Redesigning a minibinder against a Bacillales acyl-CoA thioesterase

The target is an acyl-CoA thioesterase from Bacillales.

Target sequence: MECKSQMVVPFGDTDAAQIVYYPNYYRYMDQATHDMFKKSGLSLKALQNERQIIVPLVEATCKFKTSLQHEDIVTIHSTIERAEGKVFHIRHEFKKEGDVLVAIGQEVRAWVSIAQESPKAIEIPETIKRKMKGMDE

Starting binder sequence: GDSERTFFFYDRDGRLAAEFTADPEDRSWRLRFFSLPVVSITADFERLDDRRYRFDVDFYDADGRLRAVLVGDPKRARLEVS

Predicted complex (target, then binder):
Amino acid sequence: MECKSQMVVPFGDTDAAQIVYYPNYYRYMDQATHDMFKKSGLSLKALQNERQIIVPLVEATCKFKTSLQHEDIVTIHSTIERAEGKVFHIRHEFKKEGDVLVAIGQEVRAWVSIAQESPKAIEIPETIKRKMKGMDE
Amino acid sequence: GDSERTFFFYDRDGRLAAEFTADPEDRSWRLRFFSLPVVSITADFERLDDRRYRFDVDFYDADGRLRAVLVGDPKRARLEVS
Repeated sequence: MECKSQMVVPFGDTDAAQIVYYPNYYRYMDQATHDMFKKSGLSLKALQNERQIIVPLVEATCKFKTSLQHEDIVTIHSTIERAEGKVFHIRHEFKKEGDVLVAIGQEVRAWVSIAQESPKAIEIPETIKRKMKGMDE
Repeated sequence: GDSERTFFFYDRDGRLAAEFTADPEDRSWRLRFFSLPVVSITADFERLDDRRYRFDVDFYDADGRLRAVLVGDPKRARLEVS
């Protein structure tokens, strides 16, 4: 499972020097994950509403190489690196015009059922795991 | 290196709920959650002076309900859970 998504850096995400505040990259990664699942036919909204599954963050990291500024056009290349048991790992590569590497982010998310009173992390279904790994075309 | 700073956030029962690590020298950040069912994040950071930041990090569950807010600077940060 992978996706390329694109965004334009809004003014509201930048400081007085018009550089993006680093924590905004976690929000960008979260949206990129939503977009990836939607494009794959497993939108996170549908997973929750139809299957009672949510995918909460366990961990997010970001390492910065080059700054982003207001109106920069950013391409985010998202891939699922690993899907094992109850968790999966997502890599996000941020690039701007000229193929310039901006940042590398990673997310760890759990596969969680809300079909019962208390949320419970459960095994990722084998069919979903194969789709995450790009093995079911 | 020695510029790394880790911030610990506790829920109202005193349990560790989140950990935030910033390393300006490595140009990296890490955010970990231990008990919250967080599915989306918004964040705003504001520098107050050379040593303090104000930050507002909102954490949402799958229903779009605000579950937690990290507010303050490193010395007065709190985690609010709803």

Every structure and every effect on binding described here is computed, and none has been measured.

Round 1. R27G+W29A strips two large side chains from the binder's third strand. The starting design has no reliably predicted placement on the target, so neither old residue has contacts to report. The score is essentially unchanged, and the starting design remains the running best. The placement is just as uncertain with glycine and alanine.

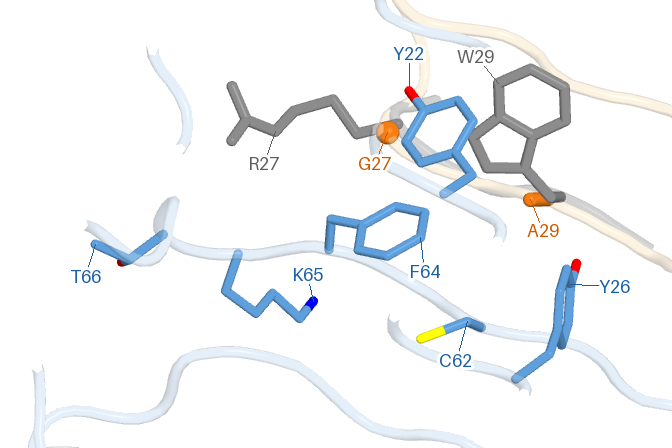
R27G and W29A, with old side chains in gray, new ones in orange and target residues in blue, including Tyr22, Tyr26, Cys62 and Phe64. Each close-up shows one of several predicted models, with close polar atoms joined by dashes; some don't hold up in repeat predictions, and the text doesn't count them.

Round 2. L31P puts proline into the third strand in place of binder Leu31, which has no assignable contacts. The result is a predicted loss, and the replacement is dropped. There is still no dependable interface to inspect, but proline lacks a backbone NH and fits poorly in a beta strand, so it may disturb strand pairing.

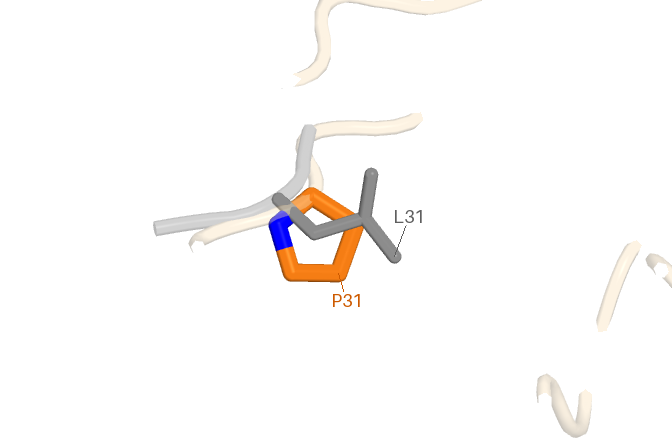
L31P, with the old binder laid onto the new pose and no target residue close enough to draw.

Round 3. A43R+D63N adds a positive charge to the binder's fourth strand and removes a negative one from a loop. Neither Ala43 nor Asp63 has an established partner on the target. The pair performs about like the running best in silico and is not kept. The shift in charge leaves the docking unresolved.

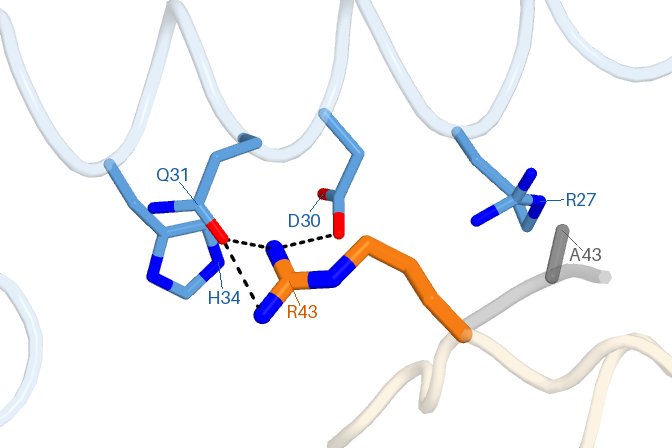
A43R, with the old binder laid onto the new pose, near target Arg27, Asp30, Gln31 and His34.

Round 4. T42Q+D63T changes binder Thr42 in the fourth strand and Asp63 in the loop, again without trustworthy starting contacts. By the score it is roughly a tie, so the running best stands. These polar exchanges do not settle where the binder sits.

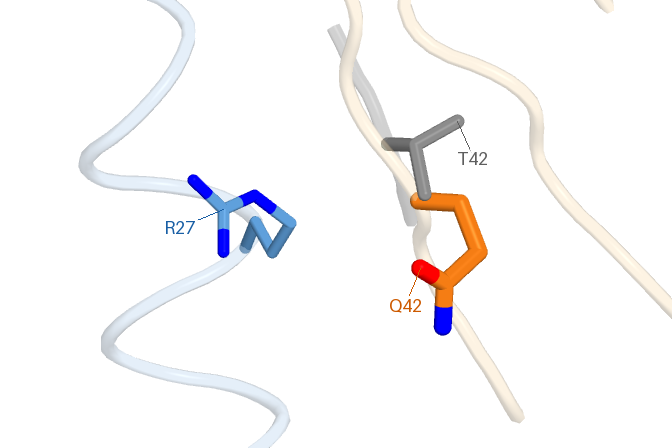
T42Q beside target Arg27.

Round 5. F33S swaps the ring of binder Phe33, a third-strand residue with undetermined contacts, for a small hydroxyl side chain. The variant underperforms in silico and is discarded. Its placement is also unreliable, so contacts cannot explain the result, though losing a large hydrophobic group could cost packing within the binder or against the target.

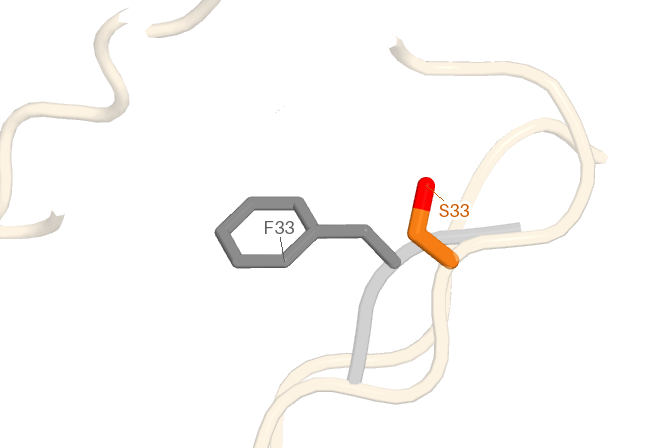
F33S, with the old binder superimposed on the new pose and no target residue within drawing range.

Round 6. R27H puts a shorter, mostly neutral ring in place of binder Arg27, whose partners remain unknown. No appreciable change is predicted, and arginine stays. Histidine does not give the complex a well-defined arrangement.

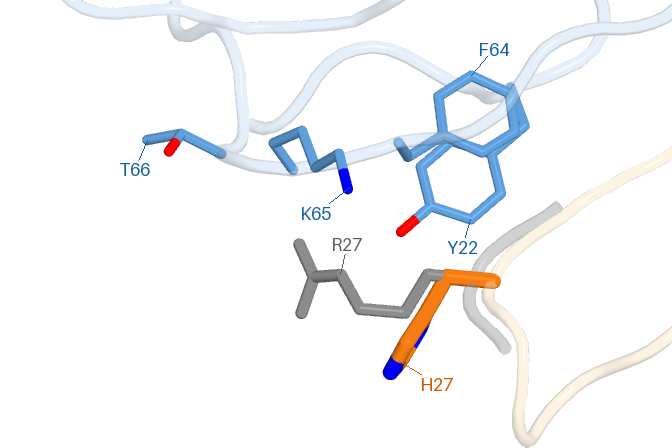
R27H with target Tyr22, Phe64, Lys65 and Thr66.

Round 7. D26E lengthens binder Asp26, a loop residue with no defined contacts, by one methylene while keeping its charge. The variant comes out about level with the running best and is set aside. The extra reach leaves the binding mode undecided.

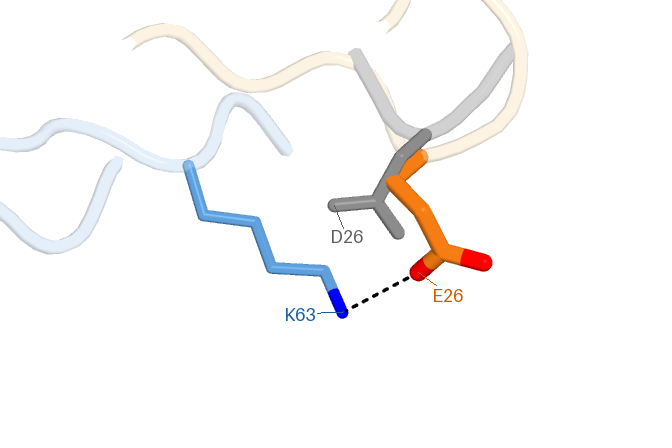
D26E near target Lys63.

Round 8. W29Q+S40R replaces Trp29 in the binder's third strand and Ser40 in its fourth, neither of which can be placed against the target with confidence. The pair gives a predicted gain and becomes the running best. A defined interface now appears. Binder Gln29 lies against target Tyr22 and Phe64, hydrogen bonds to Tyr26, and pairs backbone to backbone with Cys62. Binder Arg40 forms a salt bridge with target Asp30, hydrogen bonds to Gln31 and His34, and rests against that histidine. Anchoring to both a target strand and a helix probably fixes the orientation, but the credit cannot be divided between the replacements.

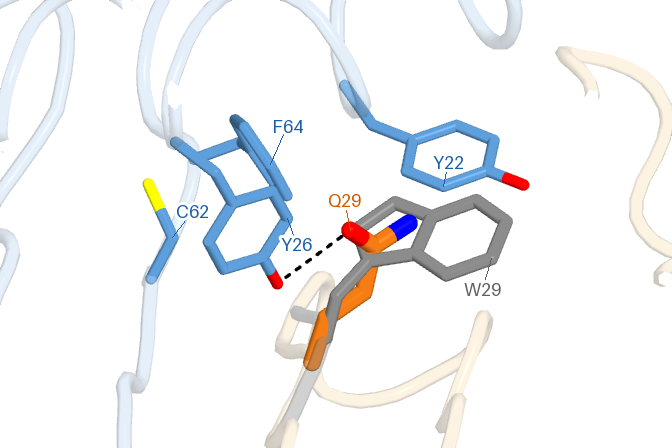
W29Q among target Tyr22, Tyr26, Cys62 and Phe64.

Round 9. S28T+V39S alters the third and fourth strands. Binder Ser28 touches target Lys63, while binder Val39 sits against target Ile54 and Pro56 and hydrogen bonds through its backbone to His34. The variant is inferior by the score and is not carried forward. Thr28 keeps the lysine contact and Ser39 keeps the backbone bond, but the packing against Ile54 and Pro56 is gone. That is a plausible cost in this background, although neither replacement is isolated here.

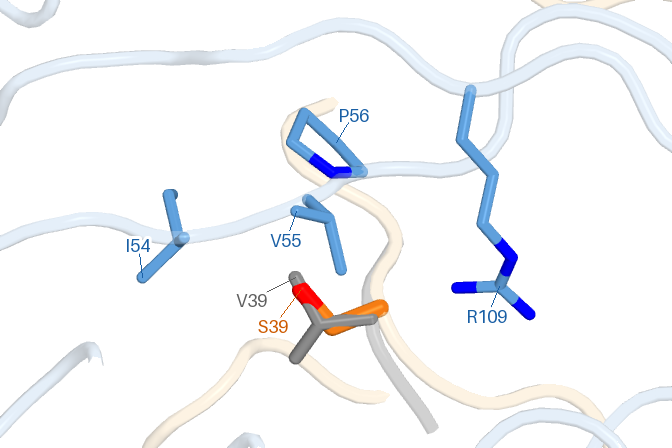
V39S with target Ile54, Val55, Pro56 and Arg109.

Round 10. L31Y introduces a phenol ring at binder Leu31, whose backbone now pairs with that of target Ala60. A predicted loss follows, and leucine stays. With tyrosine the binder no longer docks reliably. The ring's bulk or its polar hydroxyl could be responsible, and this round cannot distinguish them.

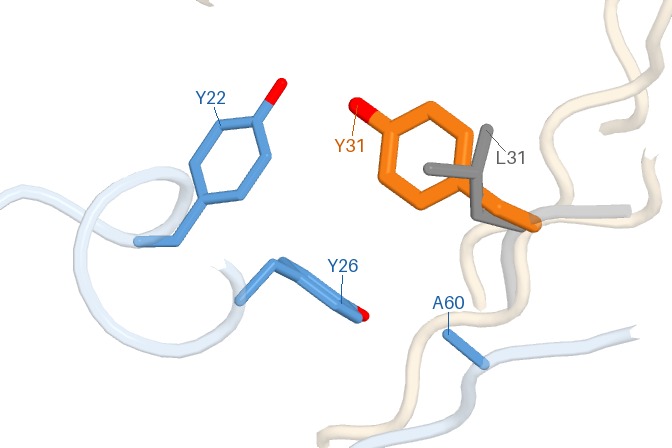
L31Y near target Tyr22, Tyr26 and Ala60.

Round 11. I41D places an acid in the fourth strand, where binder Ile41 nestles against target Tyr26, Arg27 and Asp30 and makes a backbone hydrogen bond to Asp30. The predicted loss is large, and the replacement is rejected. No dependable placement survives. Aspartate likely removes hydrophobic packing while bringing a negative charge close to target Asp30, a cost that the nearby target arginine does not appear to offset.

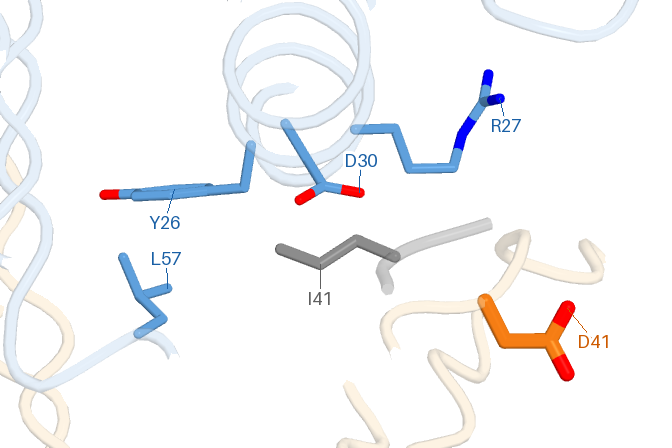
I41D with target Tyr26, Arg27, Asp30 and Leu57.

Round 12. S28T+V57A adds a methyl group to binder Ser28, next to target Lys63, and trims fifth-strand Val57, which touches target Pro23. The score hardly moves, so the running best is retained. Both contacts persist, and binder Leu70 now reaches target Tyr22. The two sites seem to tolerate modest changes in size, unless their effects cancel. This also points tentatively to V39S as the source of the loss in round 9.

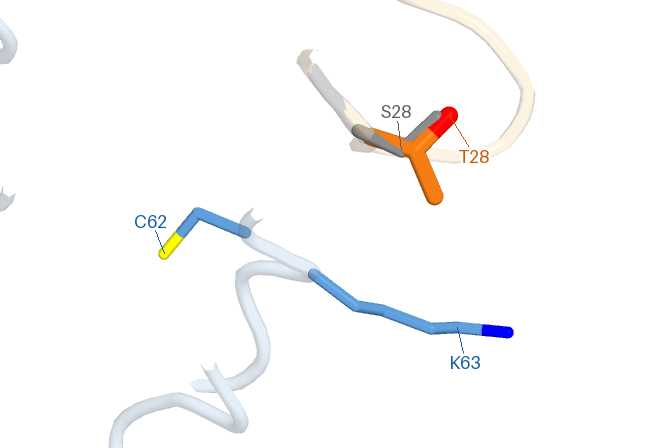
S28T beside target Cys62 and Lys63.

Round 13. V39R puts a long, charged side chain at binder Val39, which contacts target Ile54 and Pro56 and bonds through its backbone to His34. It underperforms the running best in silico and is dropped. The docking becomes uncertain, perhaps because arginine is too large for the space beside this target loop.

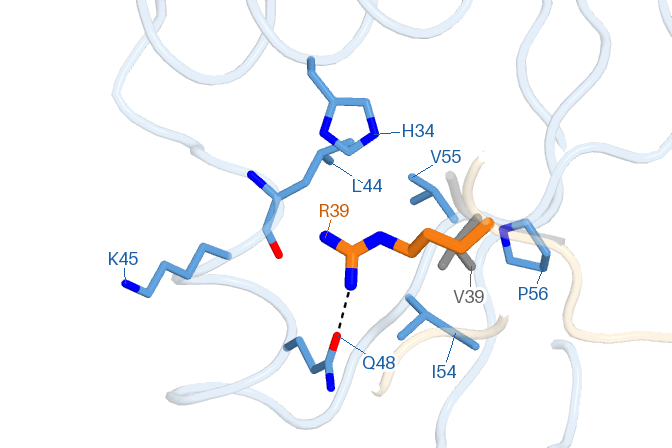
V39R with target residues including His34, Gln48, Ile54 and Pro56.

Round 14. L31Y+V39S changes both binder Leu31, the backbone partner of target Ala60, and binder Val39, which meets target His34, Ile54 and Pro56. The combination is inferior by the score, and neither replacement is kept. The model cannot place this variant securely. Tyrosine alone has the same effect in round 10, so it may be enough to account for the result.

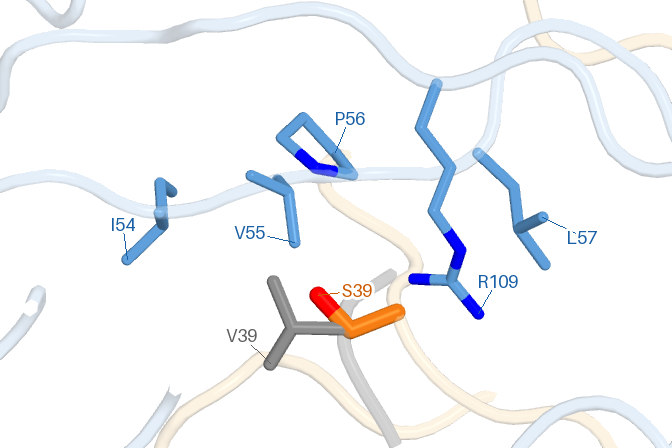
V39S with target Ile54, Val55, Pro56, Leu57 and Arg109.

Round 15. D63N neutralizes binder Asp63, a loop residue that makes no consistent contact with the target. The prediction is about the same as for the running best, which stays. Asparagine finds no lasting partner either, suggesting that this charge matters little to the interface.

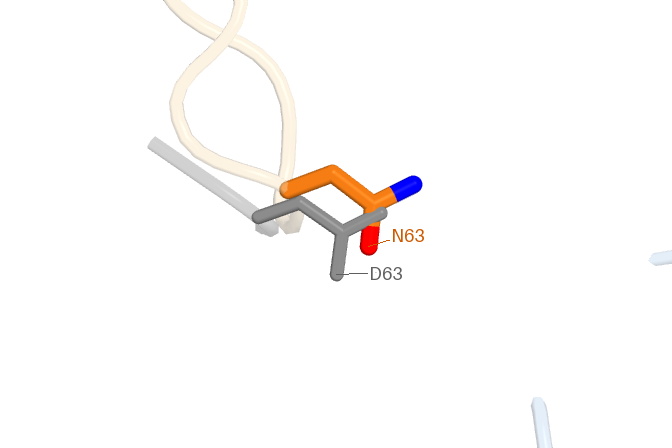
D63N, with no target residue near enough to be shown.

Round 16. V39S+R47P makes two replacements in the fourth strand. Binder Val39 contacts target His34, Ile54 and Pro56, whereas binder Arg47 has no regular partner on the target. Together they produce a predicted loss and are discarded. The complex loses its defined arrangement. Proline might distort the strand that carries binder Arg40 and Ile41, but its effect cannot be separated from that of the serine.

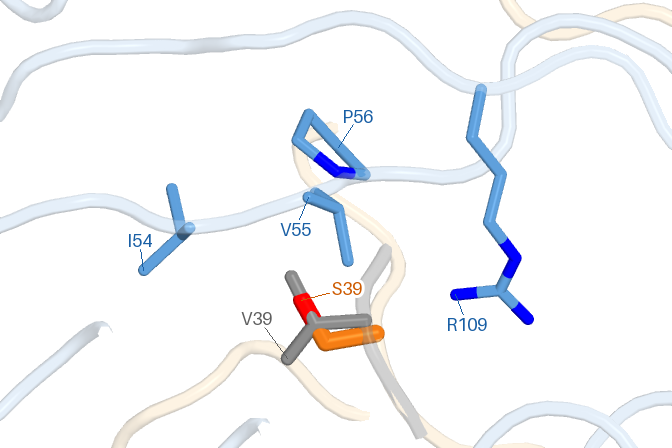
V39S near target Ile54, Val55, Pro56 and Arg109.

Round 17. L31F puts a phenyl ring at binder Leu31, which engages the target only by backbone pairing with Ala60. This variant outperforms the running best in silico and takes its place. Phe31 preserves the pairing and adds packing against target Tyr26, while binder Ile41 gains contact with target Leu57. The ring probably fills space that leucine leaves open. Since phenylalanine fits, the trouble with tyrosine is more likely its hydroxyl, which may clash or be buried without a partner.

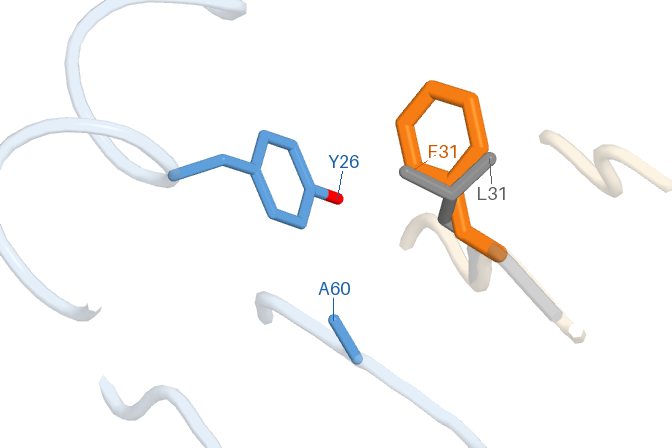
L31F beside target Tyr26 and Ala60.

Round 18. R27E+D73P reverses a charge in the third strand and puts proline into a loop. Binder Arg27 pairs with the backbone of target Phe64, leans against that residue and hydrogen bonds to the backbone of Lys65. Binder Asp73 makes a backbone hydrogen bond to target Tyr21. By the score the variant is far inferior, and it is rejected. Glu27 retains only the backbone pairing, and Pro73 merely grazes Tyr21. Glutamate cannot donate hydrogen bonds as arginine does, and proline restricts the backbone and lacks its NH, so either or both could be responsible.

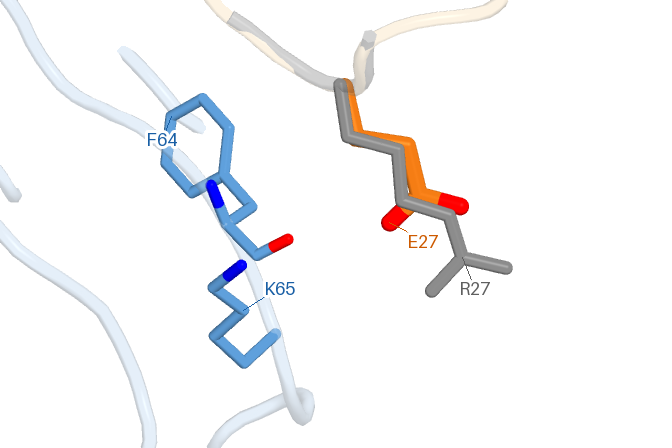
R27E next to target Phe64 and Lys65.

Round 19. V39S is made alone, on the running best that carries Phe31. Here binder Val39 touches target Pro56 and hydrogen bonds through its backbone to His34. The predicted gain is large, and the variant becomes the running best. The backbone of Ser39 now bonds to target Arg109 instead. Binder Arg40 gains packing against target Asp30 as binder Ile41 loses it, and binder Ala43 reaches target Pro23. The smaller residue may let the fourth strand settle differently against the target. The same replacement appears in three losing pairs, always without Phe31, so its value may depend on that ring, or its earlier partners may have masked it. The suspicion raised in round 12 therefore applies at most to the older background.

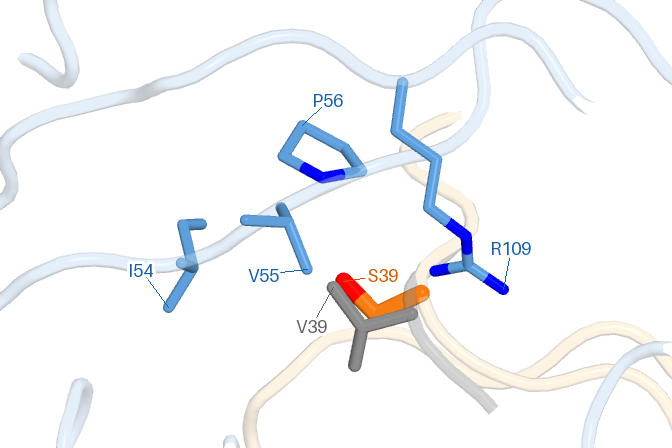
V39S alongside target Ile54, Val55, Pro56 and Arg109.

The best design overall is the one from round 19. It carries W29Q+L31F+V39S+S40R, far outperforms the starting design in silico, and has a confidently predicted interface.

Final binder sequence: GDSERTFFFYDRDGRLAAEFTADPEDRSQRFRFFSLPVSRITADFERLDDRRYRFDVDFYDADGRLRAVLVGDPKRARLEVS

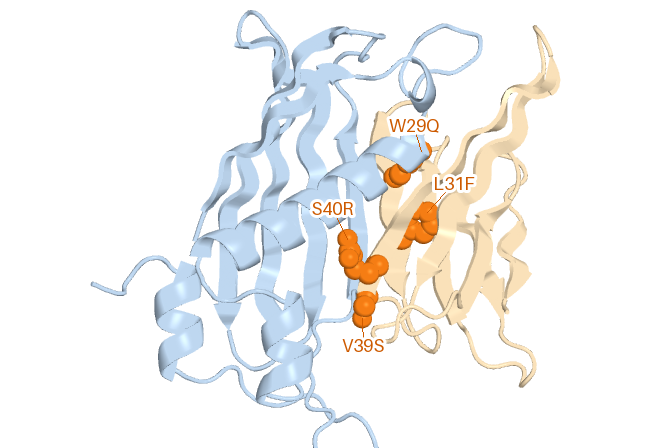
The whole final complex, with the target in pale blue, the binder in pale orange and the side chains that differ from the start as orange spheres.

The predictions favor a binder that pairs a strand with the target's own backbone. Binder Arg27, Gln29, Phe31 and Phe33 bond to target Phe64, Cys62, Ala60 and Val58 respectively, and binder Val38 continues the pairing at target Leu57. Along this strand, the favored side chains are a glutamine at 29 that can both pack and hydrogen bond among the target's aromatics, and a nonpolar ring at 31 against target Tyr26. Phenylalanine at 33 and arginine at 27 look worth keeping. Binder Asp26 and Arg32 add modelled salt bridges to target Lys63 and Glu59.

On the binder's fourth strand, the predictions favor an arginine at 40 facing target Asp30, Gln31 and His34, and a hydrophobic residue at 41 against target Tyr26 and Leu57. At 39 they favor a small side chain, specifically serine once Phe31 is present. Binder Phe20, Ala43, Phe55, Val57 and Pro74 provide nonpolar cover around target Tyr21, Tyr22 and Pro23, though none is tested alone. Binder position 63 appears to matter little.

The predictions argue against proline or tyrosine at binder position 31, serine at 33, arginine at 39 and especially aspartate at 41. Glutamate at 27 and proline at 47 or 73 are also suspect, with the caveat that each appears only in a pair. As position 39 shows, a replacement from a losing pair can still give a predicted gain when tried alone on a changed interface.